# Fitting two helices to lumazine synthase

A phenylalanine on the surface of 6,7-dimethyl-8-ribityllumazine synthase from Alphaproteobacteria offered a binder an aromatic ring amid largely polar and charged neighbours. This enzyme of riboflavin biosynthesis was the target for an 88-residue minibinder.

Target sequence: MGEIRLTNFKVLIVISKYYKEISDNLLNSAIAFIQNKNVNFDILEVPGALEIPQAINLQVKNMNSSEFNYDGYIALGCVIRGETYHFEIVSNESNRALMNVAINNRIPIGNGIITTYNYDQALKRSFEKGHEASKACLELIKIHNTTNSLDQV

Starting binder: MTEKQKQTVQEILDLVEKVGDPDIEKLAEEMLEEIEKGNFVDAFDILMEIKNEAPLKYQDGFIDLMHEFFIEFVKEIYKEALEKGLNN

Modelled complex:
């Protein structure tokens, strides 16, 4: 962030809100970070963790308008073992699909999907994870813009 | 600062001293500078870096203190930010 101004950048936060307090903490810490860095954002809510990568992919494939041209994405969600039907499938497939969307479309995505064994661990980490995902997204935006500048030579 | 805010900072410094790593002690000094300036989101970011650099046996302690720090220093910033974001 030191060399590139982020004040005109915009990110899309894609969040599943199954666990209300955890989701609030994820969103709280993400928004606090990105507004501290003067980055604009929109919020898109999806039903579950499996829908996060799909929603991002749809947004990217349909970007023909400057109003929907996001510089990066922040994925926020929570999957808790024993409370999520087919936990291992939901956790692994959500994270795999998210990585594939990021790589195949060459877009910055910060991953803030919590996968833990119990609610208390998810709750305690929810502030950290939202902050961390937002930081990763903005750092990837900086890398993406640096790479594009080099390609113009 | 409130008494709870002062207590949270002191607990962080006590844990940093227990770790005994000069690089982490330097990060703690930077965190204190940001707190003094009122840059609490930046201070929280440095606290996260301290947690990530600490040996694994200390990381749960720093995670607990990060949660307490967020509640005592940054929660109100979040409420204003969320309200403004929903009006975008």
């Amino acid at each position: 962030m030191g060399e590139i101004r982020l004040t005109n950048f915009k990110v899309l936060i894609v969040i599943s809100k199954y666990y209300k307090e955890i989701s609030d903490n994820l969103l709280n810490s993400a928004i606090a970070f990105i507004q501290n860095k003067n980055v604009n954002f929109d919020i898109l809510e999806v039903p579950g963790a499996l829908e996060i990568p799909q929603a991002i992919n749809l947004q990217v494939k349909n970007m023909n308008s400057s109003e929907f041209n996001y510089d990066g994405y922040i994925a926020l969600g929570c999957v808790i073992r024993g409370e999520t039907y087919h936990f291992e499938i939901v956790s692994n497939e959500s994270n795999r699909a998210l990585m594939n969307v990021a790589i195949n479309n060459r877009i910055p995505i910060g991953n803030g999907i919590i996968t833990t064994y119990n609610y208390d661990q998810a709750l305690k980490r929810s502030f950290e994870k939202g902050h961390e995902a937002s930081k990763a997204c903005l750092e990837l935006i900086k890398i993406h813009n640096t790479t594009n500048s080099l390609d113009q030579v | 600062m409130t008494e709870k805010q002062k207590q949270t900072v002191q607990e962080i410094l006590d844990l940093v001293e227990k770790v005994g790593d000069p690089d982490i002690e330097k990060l703690a000094e930077e965190m204190l500078e940001e707190i003094e300036k009122g840059n609490f989101v930046d201070a929280f970011d440095i606290l996260m870096e301290i947690k990530n650099e600490a040996p694994l046996k200390y990381q749960d302690g720093f995670i607990d203190l990060m949660h307490e720090f967020f509640i005592e220093f940054v929660k109100e910033i979040y409420k204003e930010a969320l309200e403004k974001g929903l009006n975008n």

All structures were predicted, and every outcome came from comparing modelled interfaces, not from measurement.

The binder's third and fourth helices met the target around that ring, Phe127, and along a helix bearing Asn28, Ala32 and Asn36. Each candidate was made from and compared with the baseline, the best design so far.

## Around the target's Lys124 and His131

With glutamine in place of Asp64, predicted binding was weaker. The aspartate, on helix 4, had formed a salt bridge with the target's Lys124. The model could not place this candidate confidently, but losing the negative charge was a plausible cause.

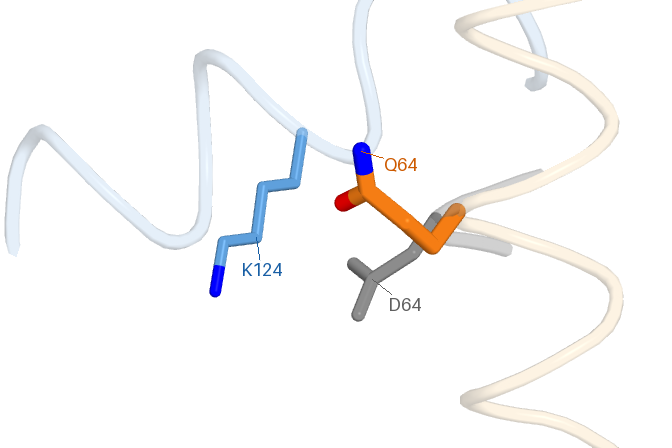
Glutamine (new, orange) in place of Asp64 (old, gray), with the target's Lys124 (blue). The close-ups each come from a single predicted structure, whose polar contacts are dashed; a bond that most other predictions lack is treated as absent in the text.

Aspartate in place of Phe44 was predicted to diminish binding. This helix 3 ring had rested against the target's Phe127 and His131. A short carboxylate presumably could not replace that aromatic packing, and the binder's position became uncertain.

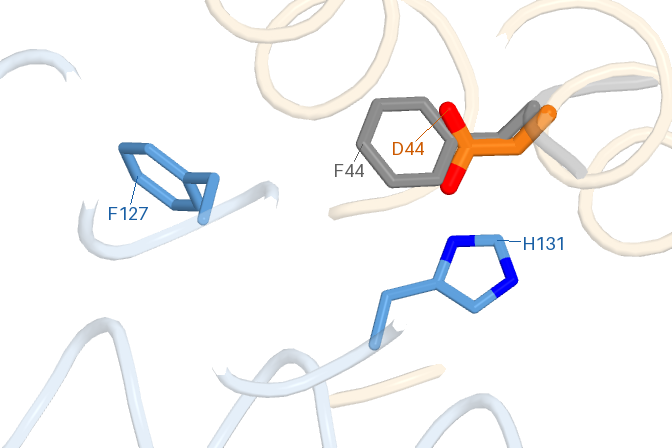
Aspartate in place of Phe44, with the target's Phe127 and His131.

Lysine in place of Asp45, with histidines in place of Ala81 and Gly85, made the candidate far less likely to bind, by the model. Asp45 had hydrogen-bonded to the target's His131 and paired with its Lys135. On helix 4, Ala81 had met the target's Gln35, and Gly85 had grazed its Phe41. Charge reversal beside a lysine was one suspect, but no reliable complex emerged and the three effects could not be separated.

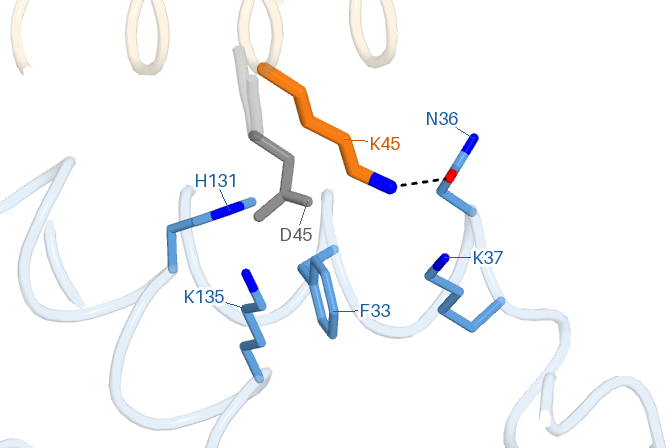
Lysine in place of Asp45, with target residues including His131 and Lys135.

Predicted binding was much weaker with arginine in place of Met48. The methionine had lain across the target's Glu128, His131 and Glu132. Although two glutamates might seem to invite arginine, the model found no convincing fit, suggesting that this patch preferred nonpolar packing.

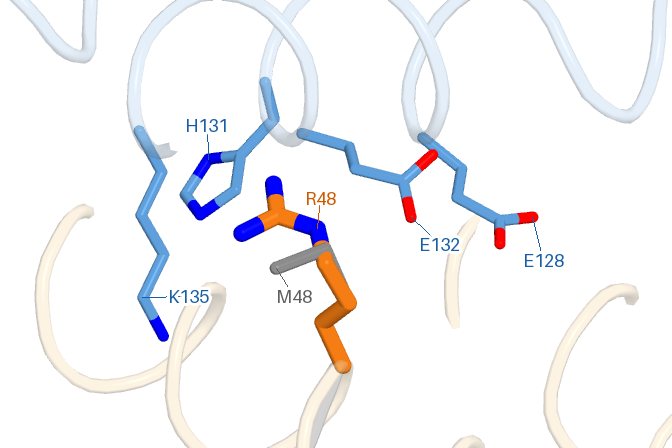
Arginine in place of Met48, laid onto the baseline pose, with the target's Glu128, His131, Glu132 and Lys135.

## Around the target's Gln35 and Asn36

A candidate with histidine in place of Asp42 was predicted to bind more weakly. From helix 3, the aspartate had made a hydrogen bond to the target's Asn36 and a salt bridge to its Lys37. A bulkier, mostly neutral ring probably suited these partners less, though its placement was unresolved.

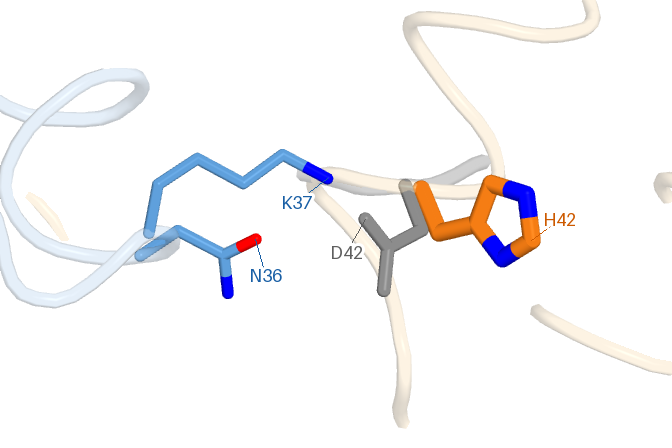
Histidine in place of Asp42, with the target's Asn36 and Lys37.

Serine in place of Val41 was predicted to diminish binding sharply. Valine had nestled against the target's Ala32, Phe33 and Asn36. The candidate had no dependable docking arrangement, perhaps because small, polar serine supplied too little hydrophobic surface.

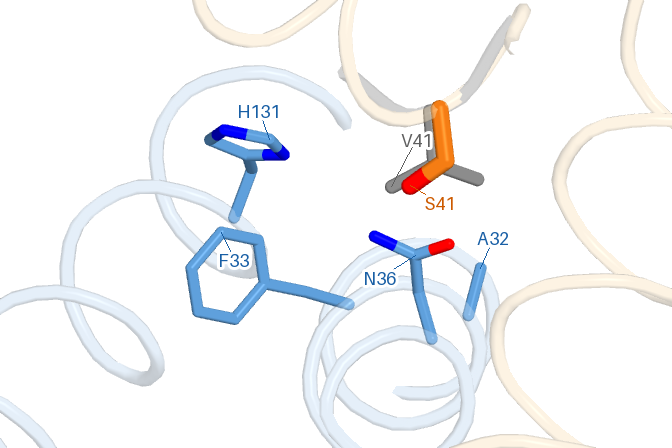
Serine in place of Val41, laid onto the baseline pose, with target residues including Ala32, Phe33 and Asn36.

With leucine in place of Gly85, the design was much less likely to bind, by the model. Glycine, late in helix 4, had only brushed the target's Phe41. There may have been no room for a large side chain, but the modelled complex was too uncertain to show this.

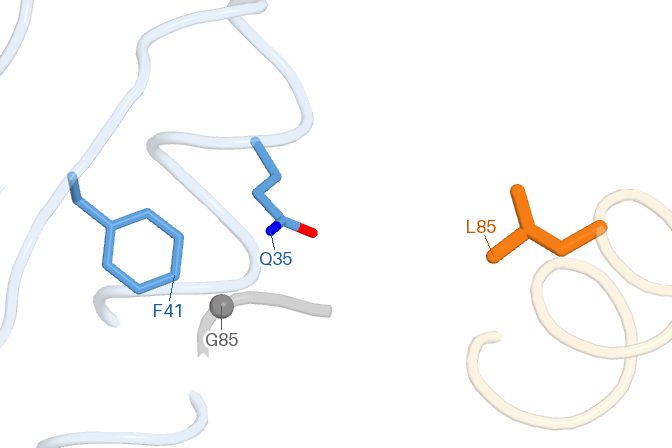
Leucine in place of Gly85, laid onto the baseline pose, with the target's Gln35 and Phe41.

## Along the target helix from Lys124 to Lys135

Proline in place of His67 made predicted binding far stronger, and this candidate became the baseline. Histidine had touched the target's Phe127, whereas proline packed against both Phe127 and Lys124. The binder's Phe44 also reached the target's Glu128, while Asp42 lost its salt bridge to the target's Lys37. Proline often disrupts helices, but here its compact ring may have let helix 4 sit closer.

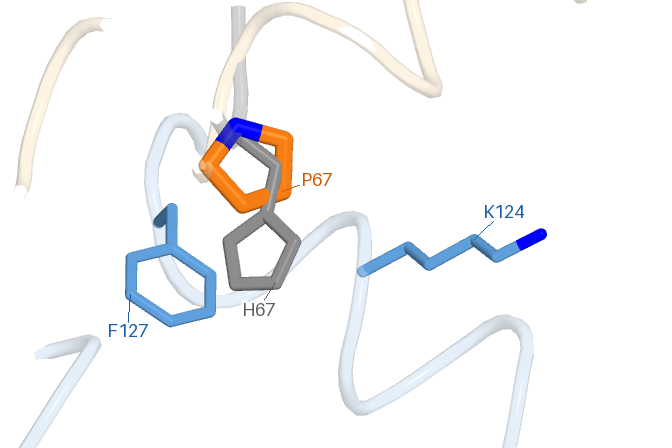
Proline in place of His67, with the target's Lys124 and Phe127.

Aspartate in place of Glu49 left predicted binding essentially unchanged and was not kept. The glutamate, on helix 3, had lacked a consistent partner, while aspartate formed a salt bridge with the target's Lys135. Surface ion pairs compete with water, which might explain why this one brought no clear gain.

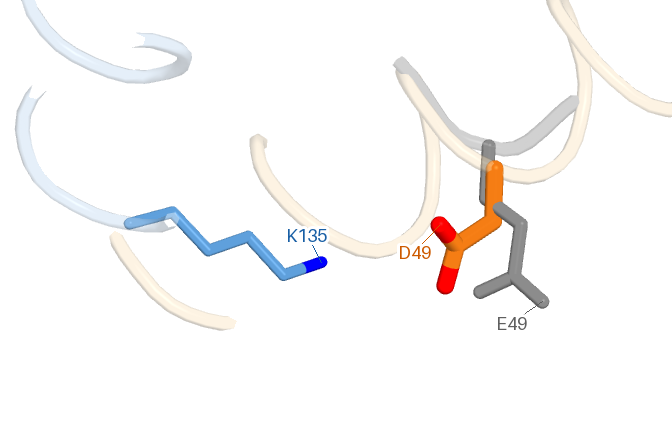
Aspartate in place of Glu49, with the target's Lys135.

A candidate combining histidine in place of Phe44, tyrosine in place of Val74 and valine in place of Leu82 was predicted to bind far more weakly. His44 and Tyr74 both hydrogen-bonded to the target's His131, but position 44 lost the target's Glu128 and position 82 loosened against its Asn28. The binder's Asp42 also traded its hydrogen bond for its earlier salt bridge. The new polar contacts apparently did not repay the losses, though no single substitution could be blamed.

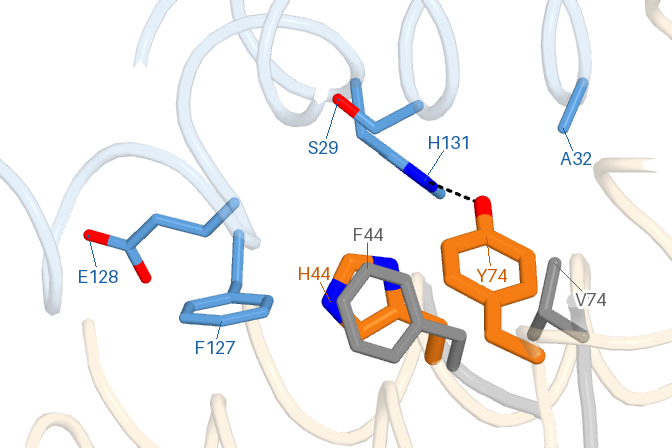
Histidine in place of Phe44 and tyrosine in place of Val74, with target residues including Ala32, Glu128 and His131.

Phenylalanine in place of Met48 was predicted to boost binding and was carried forward. The ring retained methionine's contacts with the target's Glu128, His131 and Glu132 and extended to Lys135. The binder's Lys51 gained packing against Glu128 as Phe44 lost it, and Val41 parted from the target's Phe33. Set beside the arginine result, this suggested that a broad, uncharged face suited the carbon portions of these polar target residues.

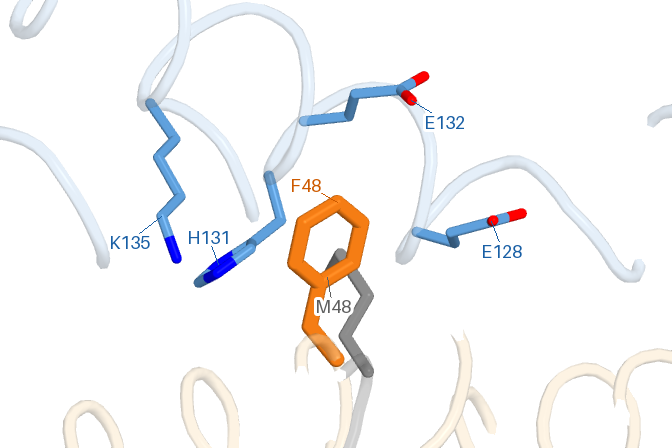
Phenylalanine in place of Met48, with the target's Glu128, His131, Glu132 and Lys135.

## Across the target's Asn28, Ala32 and Phe127

With leucine in place of Val41, glutamate in place of Asp42 and isoleucine in place of Phe44, predicted binding was much weaker. Leu41 still met the target's Ala32 and Asn36, but Glu42 lost the hydrogen bond to Asn36, and Ile44 no longer held Phe127 or His131. The binder shifted, and its Asp45, Phe48 and Pro67 each shed a contact. All three substitutions preserved charge, so shape probably mattered.

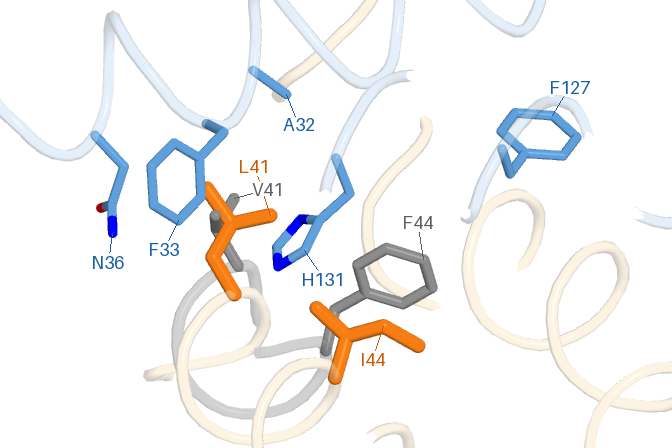
Leucine in place of Val41 and isoleucine in place of Phe44, with target residues including Ala32, Asn36, Phe127 and His131.

Leucine in place of Lys75, alanine in place of Tyr78 and glutamine in place of Lys79 gave a candidate predicted to bind more tightly, which became the baseline. Lys75 and Tyr78 had only skimmed the target, and Lys79 had made no lasting contact. Now Leu75 packed against the target's Asn28, Ala78 met Asn28 and Ala32, and Gln79 lightly touched Asn28. The binder's Ile63, Ala81 and Leu82 gained contacts with the target's Arg125, Gln35 and Ile31, respectively. Less bulk may have let helix 4 settle, but the credit belonged to the group.

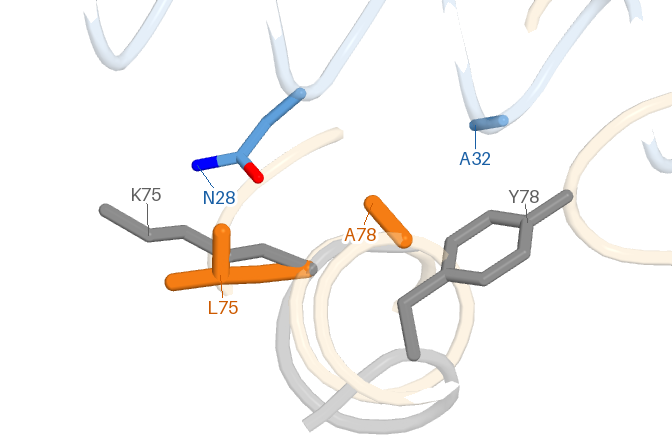
Alanine in place of Tyr78 and leucine in place of Lys75, with the old binder laid onto the new pose beside the target's Asn28 and Ala32.

Together, glutamate in place of Asp45, phenylalanine in place of Ile63 and tryptophan in place of Phe70 were predicted to diminish binding greatly. Glu45 paired with the target's Lys37, giving up the hydrogen bond to His131 and the salt bridge to Lys135. Phe63 added the target's Glu128, but Trp70 lost its contact with Ala32, and the binder's Phe44 left the target's Phe127. The larger side chains may jointly have disturbed a close fit.

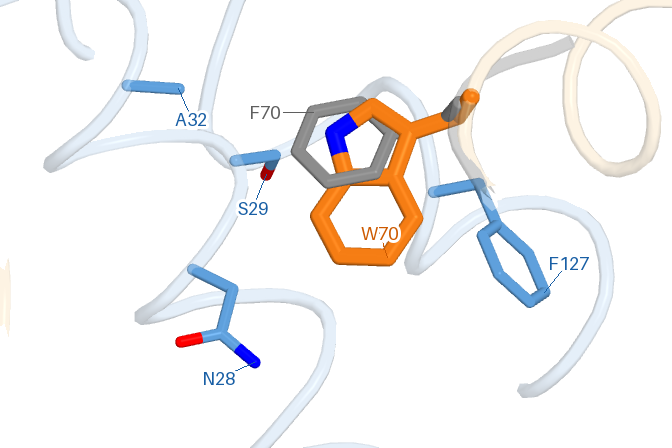
Tryptophan in place of Phe70, with the target's Asn28, Ser29, Ala32 and Phe127.

With valine in place of Ile71, the candidate was about as likely to bind, by the model, and the baseline stayed. Both helix 4 side chains leaned on the target's Phe127, so isoleucine's extra carbon seemed dispensable.

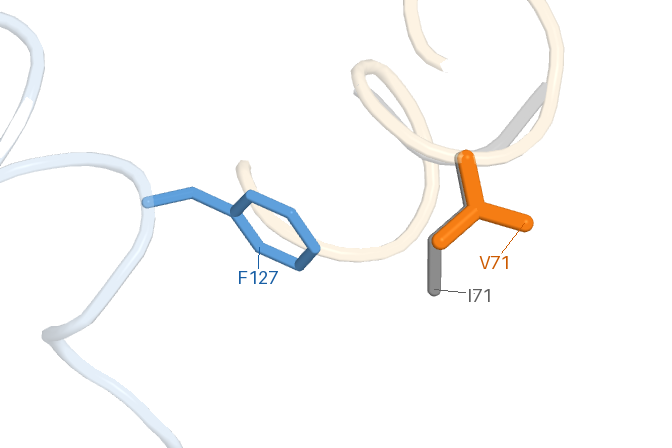
Valine in place of Ile71, with the target's Phe127.

Leucine in place of Ile71 made little difference to predicted binding and was not adopted. Contact with the target's Phe127 persisted, suggesting that this position tolerated several aliphatic shapes.

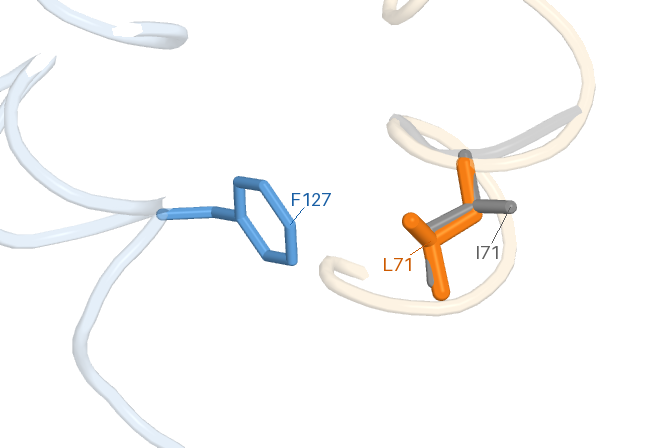
Leucine in place of Ile71, with the target's Phe127.

## The whole interface

The best design carried Phe48, Pro67, Leu75, Ala78 and Gln79. Its interface was modelled with confidence, and it was predicted to bind far more tightly than the starting binder.

Final binder: MTEKQKQTVQEILDLVEKVGDPDIEKLAEEMLEEIEKGNFVDAFDILFEIKNEAPLKYQDGFIDLMPEFFIEFVLEIAQEALEKGLNN

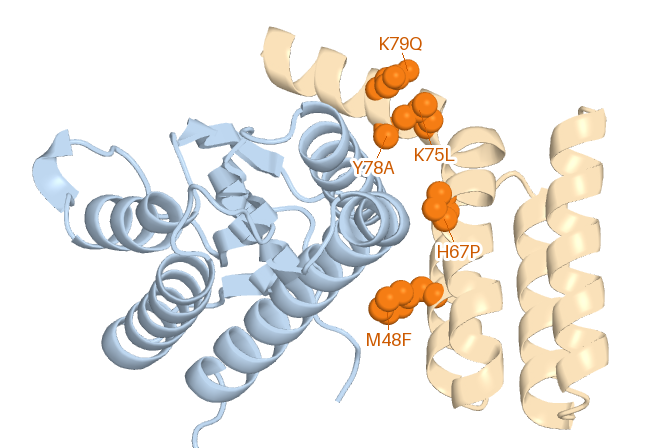
The final complex, with the target pale blue, the binder pale orange and side chains that differ from the start as orange spheres.

On binder helix 3, the predictions favored aromatic rings at 44 and 48 around the target's His131, and a compact hydrophobic residue at 41. They favored aspartates at binder positions 42, 45 and 64, facing the target's Asn36, Lys135 and Lys124, although 45 was never changed alone.

On helix 4, they favored proline at 67 and accepted isoleucine, valine or leucine at 71, both against the target's Phe127. Phenylalanine at 70, leucine at 75 and alanine at 78 covered the target's Asn28 region, with support only from grouped substitutions. The choices to avoid, by the model, were serine at 41, histidine at 42, an acid at 44, arginine at 48, loss of the charge at 64 and bulk at 85.